Client: How does a binder grip a surface that mixes exposed aromatic rings, histidines and many acidic side chains? It has to cover the greasy parts without stranding the charges. My target is an HD domain-containing protein from Bacillota.

Target: MSRLEKVREYVNDVLRRVPDPDFRVCGYSHLYGVSLMCVLIANKRGENVELLAIAGMLHDIYTFSAMDSKGHARKGAVMAREILTSMGIFSEDEIEMICGAIHNHGDKGGKHSPFDEVLIDADVLHHCFYDPEAGVFDREKERFEALKKEFGLI

Starting binder: MDPELRRRILRVLRALAADPENMKERARALVRREGRRLGYSPDQIVQAQLALQDFVEDFIEAGPAESPEVREILREAAENPYLRRVFESVREV

Backbone model:
């Protein structure tokens, strides 16, 4: 079983226990969706596909488990570190990379490492594509326009 | 800001802030009711629920007086794409 599949099993267990049915549906859709967007973007840019797929799966696990988004990027990074450490199948450098990306993913306006930028962009791309009739947040417009150009989308 | 929208937002925030122990559950219930009426997807409902909880918490911290902090909360709430329609549709909190 791959490390990504082991992370998916953990995330599925967390989401299965969420009492609110809308949070369960959104949790599966959002975490798996962002994970797939990470794979797409990481492949395009030559970044670490496995670690970014895992980062995508974990990035909002705090939000859905707590049903609360206050401080979610920082708290999510703390929760992800605990999960990855307890699994015992990741190096310290790998844990730092994943948790750093999660910690920074709420900052859509800043610039981060190429690895971190994949997760930020994956989150924006999934959010904008999930409901194509919804508007785009002001804070996401610049990234979304750049992503459309990068992938040849109109 | 539209004065009617401002009054609607204040009414919601005040009603939820008055019951801080149950605020999150009540905020989620309000958004679910209005979101279903408005045809929101599960994602839109969850995003609106999270946003409303955050705004109510900020409103509680700002205090009851109308301050620059409260005015900023109202401006941000009115501009939230998930919550604008909820605030416009709500009749009961």
């Amino acid at each position: 079983m791959s490390r990504l599949e082991k992370v998916r099993e953990y995330v599925n267990d967390v989401l299965r226990r969420v009492p609110d049915p809308d949070f369960r549906v959104c949790g599966y859709s959002h975490l798996y969706g962002v994970s797939l967007m990470c794979v797409l973007i990481a492949n395009k840019r030559g970044e670490n596909v496995e670690l970014l797929a895992i980062a995508g799966m974990l990035h909002d696990i705090y939000t859905f488990s707590a049903m609360d988004s206050k401080g979610h990027a920082r708290k999510g990074a703390v929760m992800a570190r605990e999960i990855l450490t307890s699994m015992g199948i990741f190096s310290e450098d790998e844990i730092e990379m994943i948790c750093g990306a999660i910690h920074n993913h709420g900052d859509k306006g800043g610039k981060h490492s190429p690895f971190d930028e994949v997760l930020i962009d994956a989150d924006v791309l999934h959010h904008c594509f999930y409901d194509p009739e919804a508007g785009v947040f002001d804070r996401e417009k610049e990234r979304f326009e750049a992503l459309k150009k990068e992938f040849g989308l109109i | 800001m539209d004065p009617e929208l401002r009054r609607r937002i204040l009414r919601v925030l005040r009603a939820l802030a008055a019951d801080p122990e149950n605020m999150k559950e009540r905020a989620r219930a309000l958004v679910r009711r209005e979101g279903r009426r408005l045809g929101y997807s599960p994602d839109q409902i969850v995003q609106a629920q999270l946003a409303l909880q955050d705004f109510v918490e900020d409103f509680i911290e700002a205090g009851p007086a109308e301050s620059p902090e409260v005015r900023e909360i109202l401006r941000e709430a009115a501009e939230n794409p998930y919550l604008r329609r909820v605030f416009e549709s709500v009749r009961e909190v």

Consultant: Every structure and outcome here is computed, not measured. I'll give binder residues by position and keep names like F23 for the target. The binder's third helix lies across F23 and C26, reaching D131 at one end and the loop from M67 to K70 at the other. Each trial is compared with the template, the best design so far.

Client: Take D to Y at position 43, E to K at 57 and Y to R at 82. Is that a stronger or weaker candidate?

Consultant: Stronger, the predictions say, so it becomes the template. On the third helix, tyrosine 43 keeps the aspartate's contacts with C26 and Y130 and adds packing and hydrogen bonds with H30 and H126. Lysine 57 turns a likely repulsion from D68 into a salt bridge. Loop arginine 82 still lies against F137 and also bonds to G135's backbone. Any of them could be responsible.

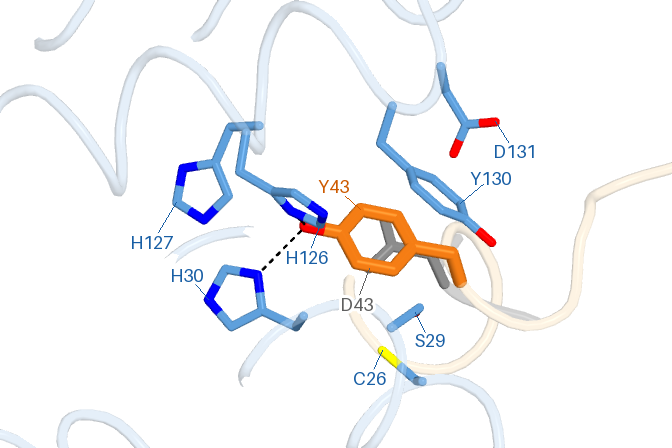
D to Y at position 43 near target H30, H126 and Y130, with the old side chain gray, the new orange and the target blue. These views use one predicted model apiece and draw its polar contacts as dashes; the text follows the consensus of the predictions, so the two can differ.

Client: Does R to V at position 28, with P to N at 81, do anything to binding?

Consultant: Yes, it is predicted to weaken it greatly, and no reliable complex emerges. Arginine 28, on the second helix, rested on F23, and loop proline 81 on G135 and F137. Losing either may be costly.

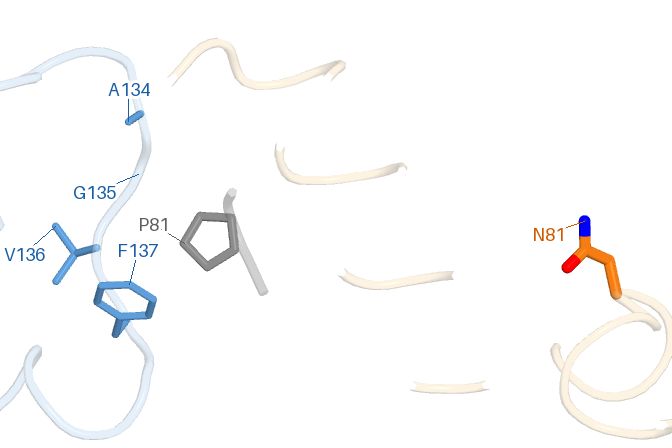
P to N at position 81, overlaid on the earlier pose near target G135 and F137.

Client: How would Q to M at position 47 change the interaction?

Consultant: It likely wouldn't, in the model. This third-helix glutamine grazes H127 and F137, and methionine merely grazes C26 and H30 instead. The template stays.

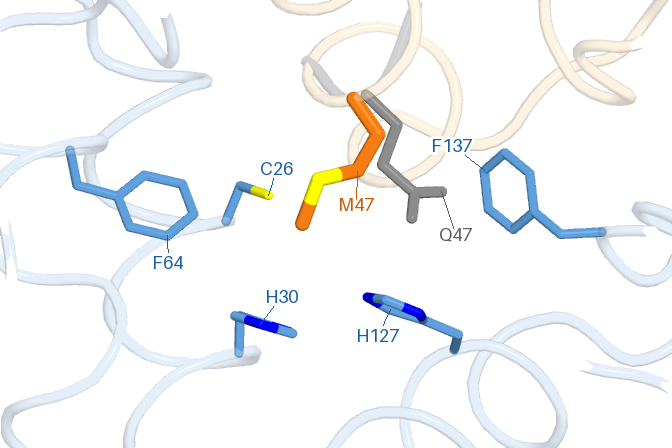
Q to M at position 47 among target C26, H30, H127 and F137.

Client: Imagine P to I at position 81 and R to M at 82. How would affinity compare?

Consultant: Much lower, as computed. Isoleucine only brushes V136 and methionine finds no lasting partner. The loop gives up its hold on G135 and F137, which probably explains the fall.

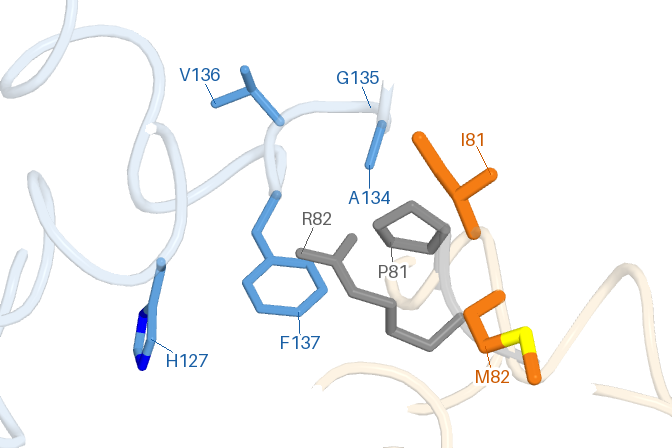
P to I at position 81 and R to M at 82 near target G135, V136 and F137.

Client: Does Q to M at position 49 weaken or strengthen the association?

Consultant: It weakens the predicted association sharply, leaving no trustworthy pose. This third-helix glutamine hardly reaches F23, so its contacts don't explain that.

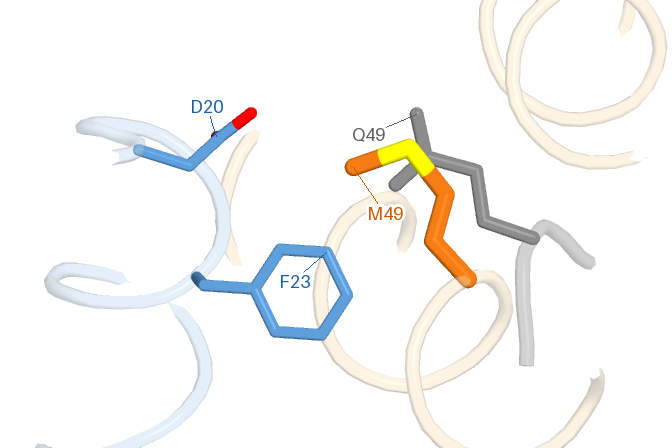
Q to M at position 49, overlaid on the earlier pose near target D20 and F23.

Client: So if I introduce Y to R at position 43, does binding go down?

Consultant: Yes, predicted binding drops steeply, with no dependable pose. This single mutation suggests that the tyrosine is an anchor. Its ring fits among C26, H30, H126 and Y130, and a flexible, charged arginine is presumably a poor substitute.

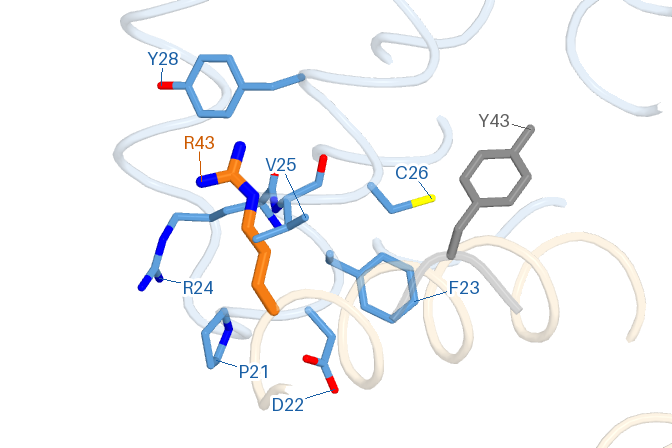
Y to R at position 43, overlaid on the earlier pose near target D22, V25 and C26.

Client: Would Q to H at position 53 and D to G at 58 make a stronger or weaker candidate?

Consultant: Weaker, by prediction. The third helix loses glutamine's hydrogen bond to the M67 backbone and aspartate's salt bridge to K70. Glycine may also loosen the helix.

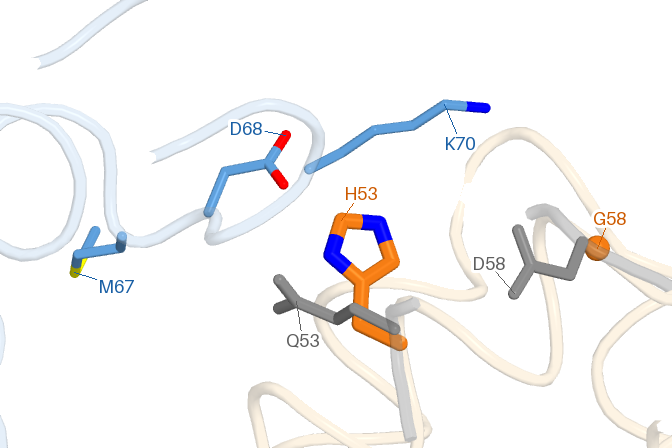
Q to H at position 53 and D to G at 58 beside target M67, D68 and K70.

Client: Do K to A at position 24, V to N at 46 and E to S at 79 affect binding?

Consultant: Yes, they weaken modelled binding severely. Position 24, on the second helix, loses its salt bridge to D68. Valine 46, on the third, nestled against D22, F23 and C26, whereas polar asparagine keeps only C26. Serine 79, on the fourth, removes an acid near D138, which evidently doesn't compensate.

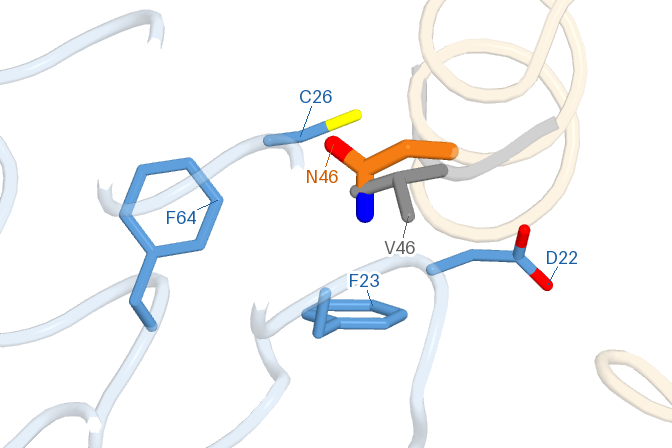
V to N at position 46 near target D22, F23 and C26.

Client: How would P to E at position 68, E to S at 79 and R to H at 82 change the interaction?

Consultant: Little change is expected, so the template stays. Position 68, on the fourth helix, makes no steady contact either way. Histidine 82 loses the G135 bond and only skims A134 and F137. Removing the acid near D138 might offset that.

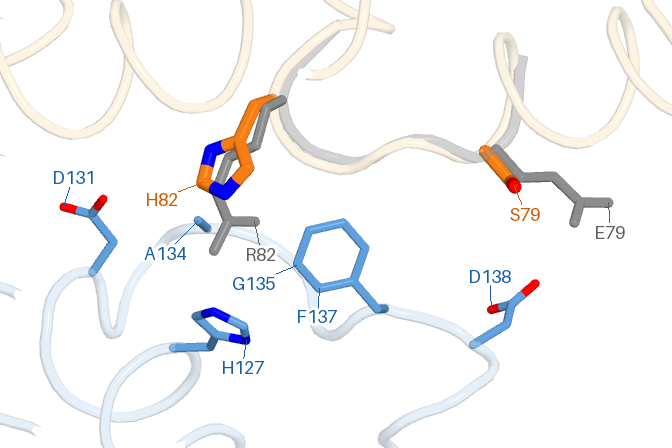
R to H at position 82 and E to S at 79 near target A134, F137 and D138.

Client: Imagine only R to E at position 71. How would affinity compare?

Consultant: Higher predicted affinity, making this the new template. Neither side chain at this fourth-helix position holds on to the target, so contacts don't explain the gain.

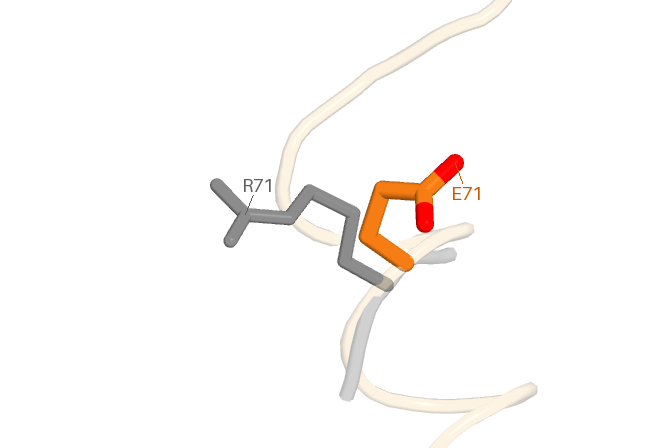
R to E at position 71, with no target residue close enough to draw.

Client: Do L to A at position 50 and N to Y at 80 weaken or strengthen the association?

Consultant: They weaken it greatly in the model. Leucine 50, midway along the third helix, fills the space between F23, T63, D68 and S69, while alanine scarcely reaches S69. Loop tyrosine 80 gains packing on F137, but arginine 82 leaves F137 and G135 for D131. Either the cavity or the rearrangement could be responsible.

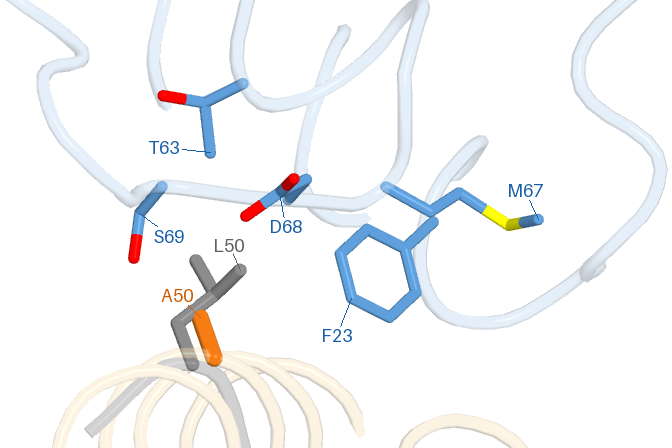
L to A at position 50 among target F23, T63, D68 and S69.

Client: If I introduce P to G at position 64, does binding go down?

Consultant: No, predicted binding holds steady, and the template stays. This loop position has no lasting target contact with either residue.

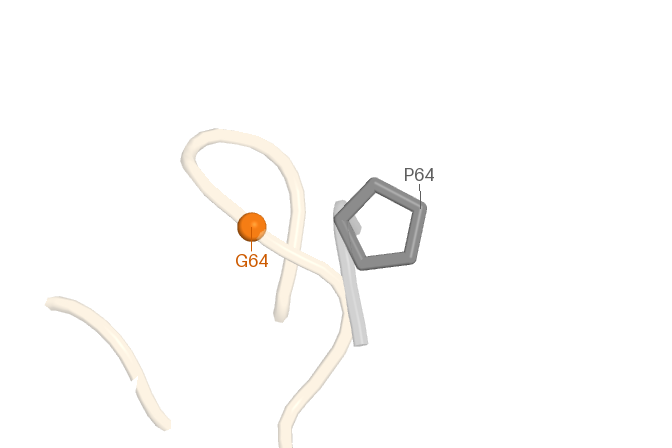
P to G at position 64, with no target residue in drawing range.

Client: Would Q to M at position 49 plus R to Q at 82 be stronger or weaker?

Consultant: Weaker, the modelling suggests. Methionine settles against F23 here, so it doesn't always prevent a pose. But glutamine 82 loses the G135 bond and most contact with F137, and tyrosine 43 loses both histidine bonds, which may outweigh that packing.

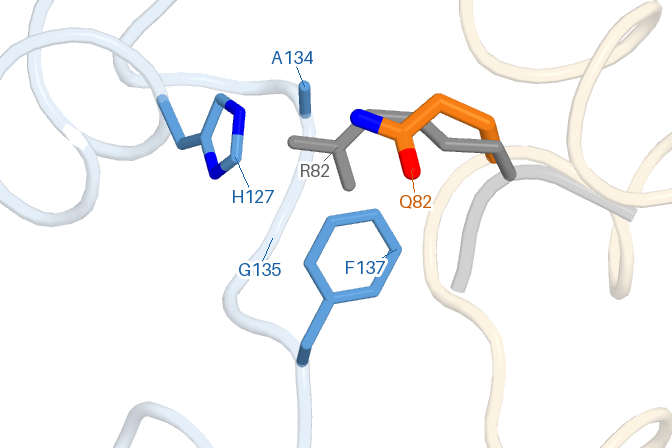
R to Q at position 82 near target A134, G135 and F137.

Client: Does K to H at position 24 do anything to binding?

Consultant: Yes, it is computed to weaken it. Shorter and mostly uncharged, histidine only brushes D68, which suggests that lysine's salt bridge matters.

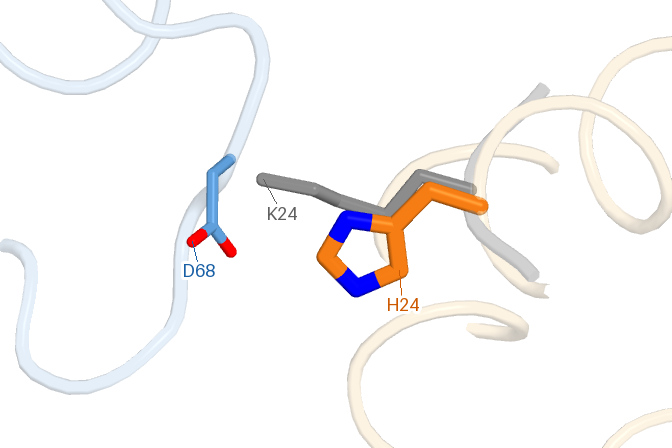
K to H at position 24 beside target D68.

Client: How would P to K at position 42, L to F at 50 and P to R at 81 change the interaction?

Consultant: They would weaken it greatly, by prediction. Lysine 42, early in the third helix, loses proline's packing on D22. Arginine 81 trades G135 and F137 for a bond to V136's backbone. Phenylalanine 50 additionally reaches F64 and M67, yet tyrosine 43 loses its histidine bonds, perhaps because the bulkier ring shifts the helix.

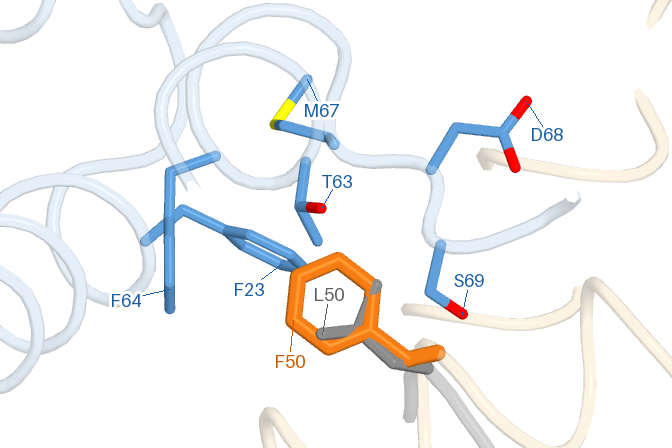
L to F at position 50 among target F23, T63, F64 and M67.

Client: Imagine Q to R at position 44 and K to E at 57. How would affinity compare?

Consultant: Higher, as modelled, and both mutations enter the template. On the third helix, glutamine 44 simply lay against D131, whereas arginine forms a salt bridge with it and touches A134. That plausibly drives the gain, since glutamate 57 gives up a bridge and again sits near acidic D68, though still against K70. Neither mutation appears alone, but the bridge from 57 looks dispensable.

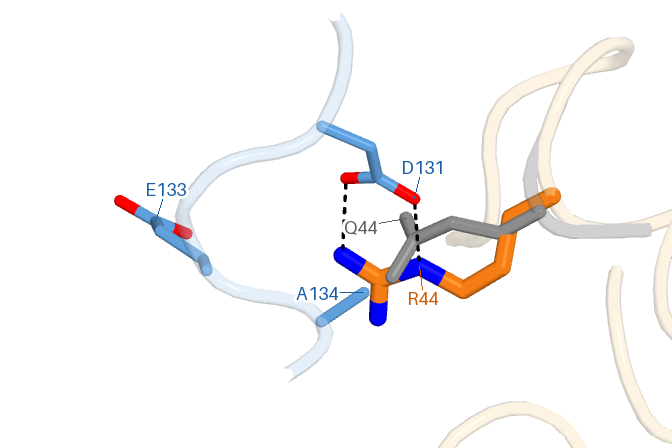
Q to R at position 44 near target D131, E133 and A134.

Client: Do L to F at position 50, D to A at 54 and P to I at 81 weaken or strengthen the association?

Consultant: They weaken the computed association greatly. Phenylalanine again spreads further while tyrosine 43 loses its histidine bonds. Alanine 54, on the third helix, removes an acid near D68 but also the hydrogen bonds to S69 and K70's backbone. Isoleucine 81 does cover G135, V136 and F137, so extra packing alone seems insufficient.

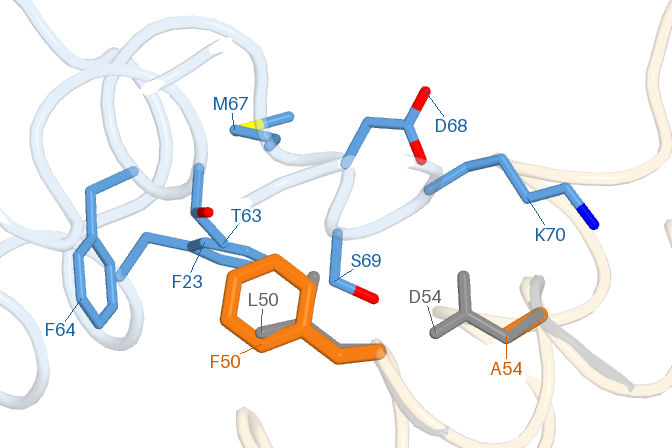
L to F at position 50 and D to A at 54 near target F23, F64, S69 and K70.

Client: If I introduce K to E at position 24 and Q to M at 47, does binding go down?

Consultant: Yes, it is expected to drop. Methionine now packs against C26, but glutamate 24 replaces a salt bridge with a like charge facing D68. Since methionine 47 was neutral in an earlier template, the charge reversal is the likelier cause.

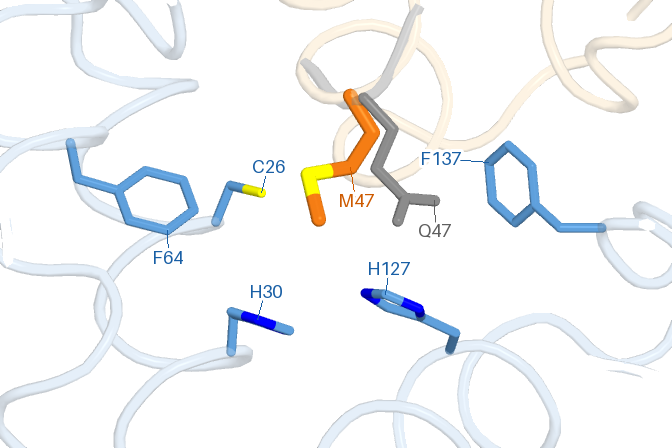
Q to M at position 47 near target C26, H30 and F137.

Client: Which design is best overall?

Consultant: The one carrying D to Y at position 43, Q to R at 44, R to E at 71 and Y to R at 82, with 57 back to E. It is predicted to bind far better than the start, with a confidently modelled interface.

Final binder: MDPELRRRILRVLRALAADPENMKERARALVRREGRRLGYSPYRIVQAQLALQDFVEDFIEAGPAESPEVEEILREAAENPRLRRVFESVREV

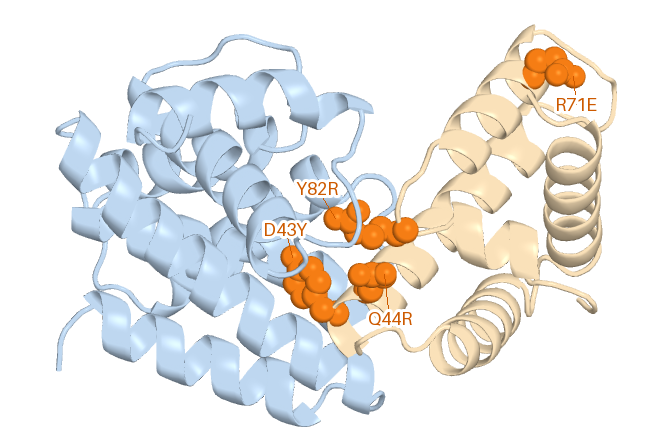
The final complex, with the target pale blue, the binder pale orange and side chains that differ from the start as orange spheres.

Client: What does this target want from a binder?

Consultant: The predictions favor tyrosine at 43, bonding to H30 and H126, and compact nonpolar side chains against F23, with valine at 46 and leucine at 50. Around these, they favor positive charges at 24 for D68 and at 44 for D131, and glutamine 53 and aspartates 54 and 58 along the M67 to K70 loop. Proline 81 and arginine 82 suit the G135 to F137 stretch, and glutamate is preferred to arginine at 71 for unclear reasons.

They disfavor arginine at 43, methionine at 49 and losing the positive charge at 24. Every variant that resizes 50 or replaces proline 81 also fares much worse, though always alongside other mutations. Above all, be wary of extra packing that comes at the cost of tyrosine 43's hydrogen bonds.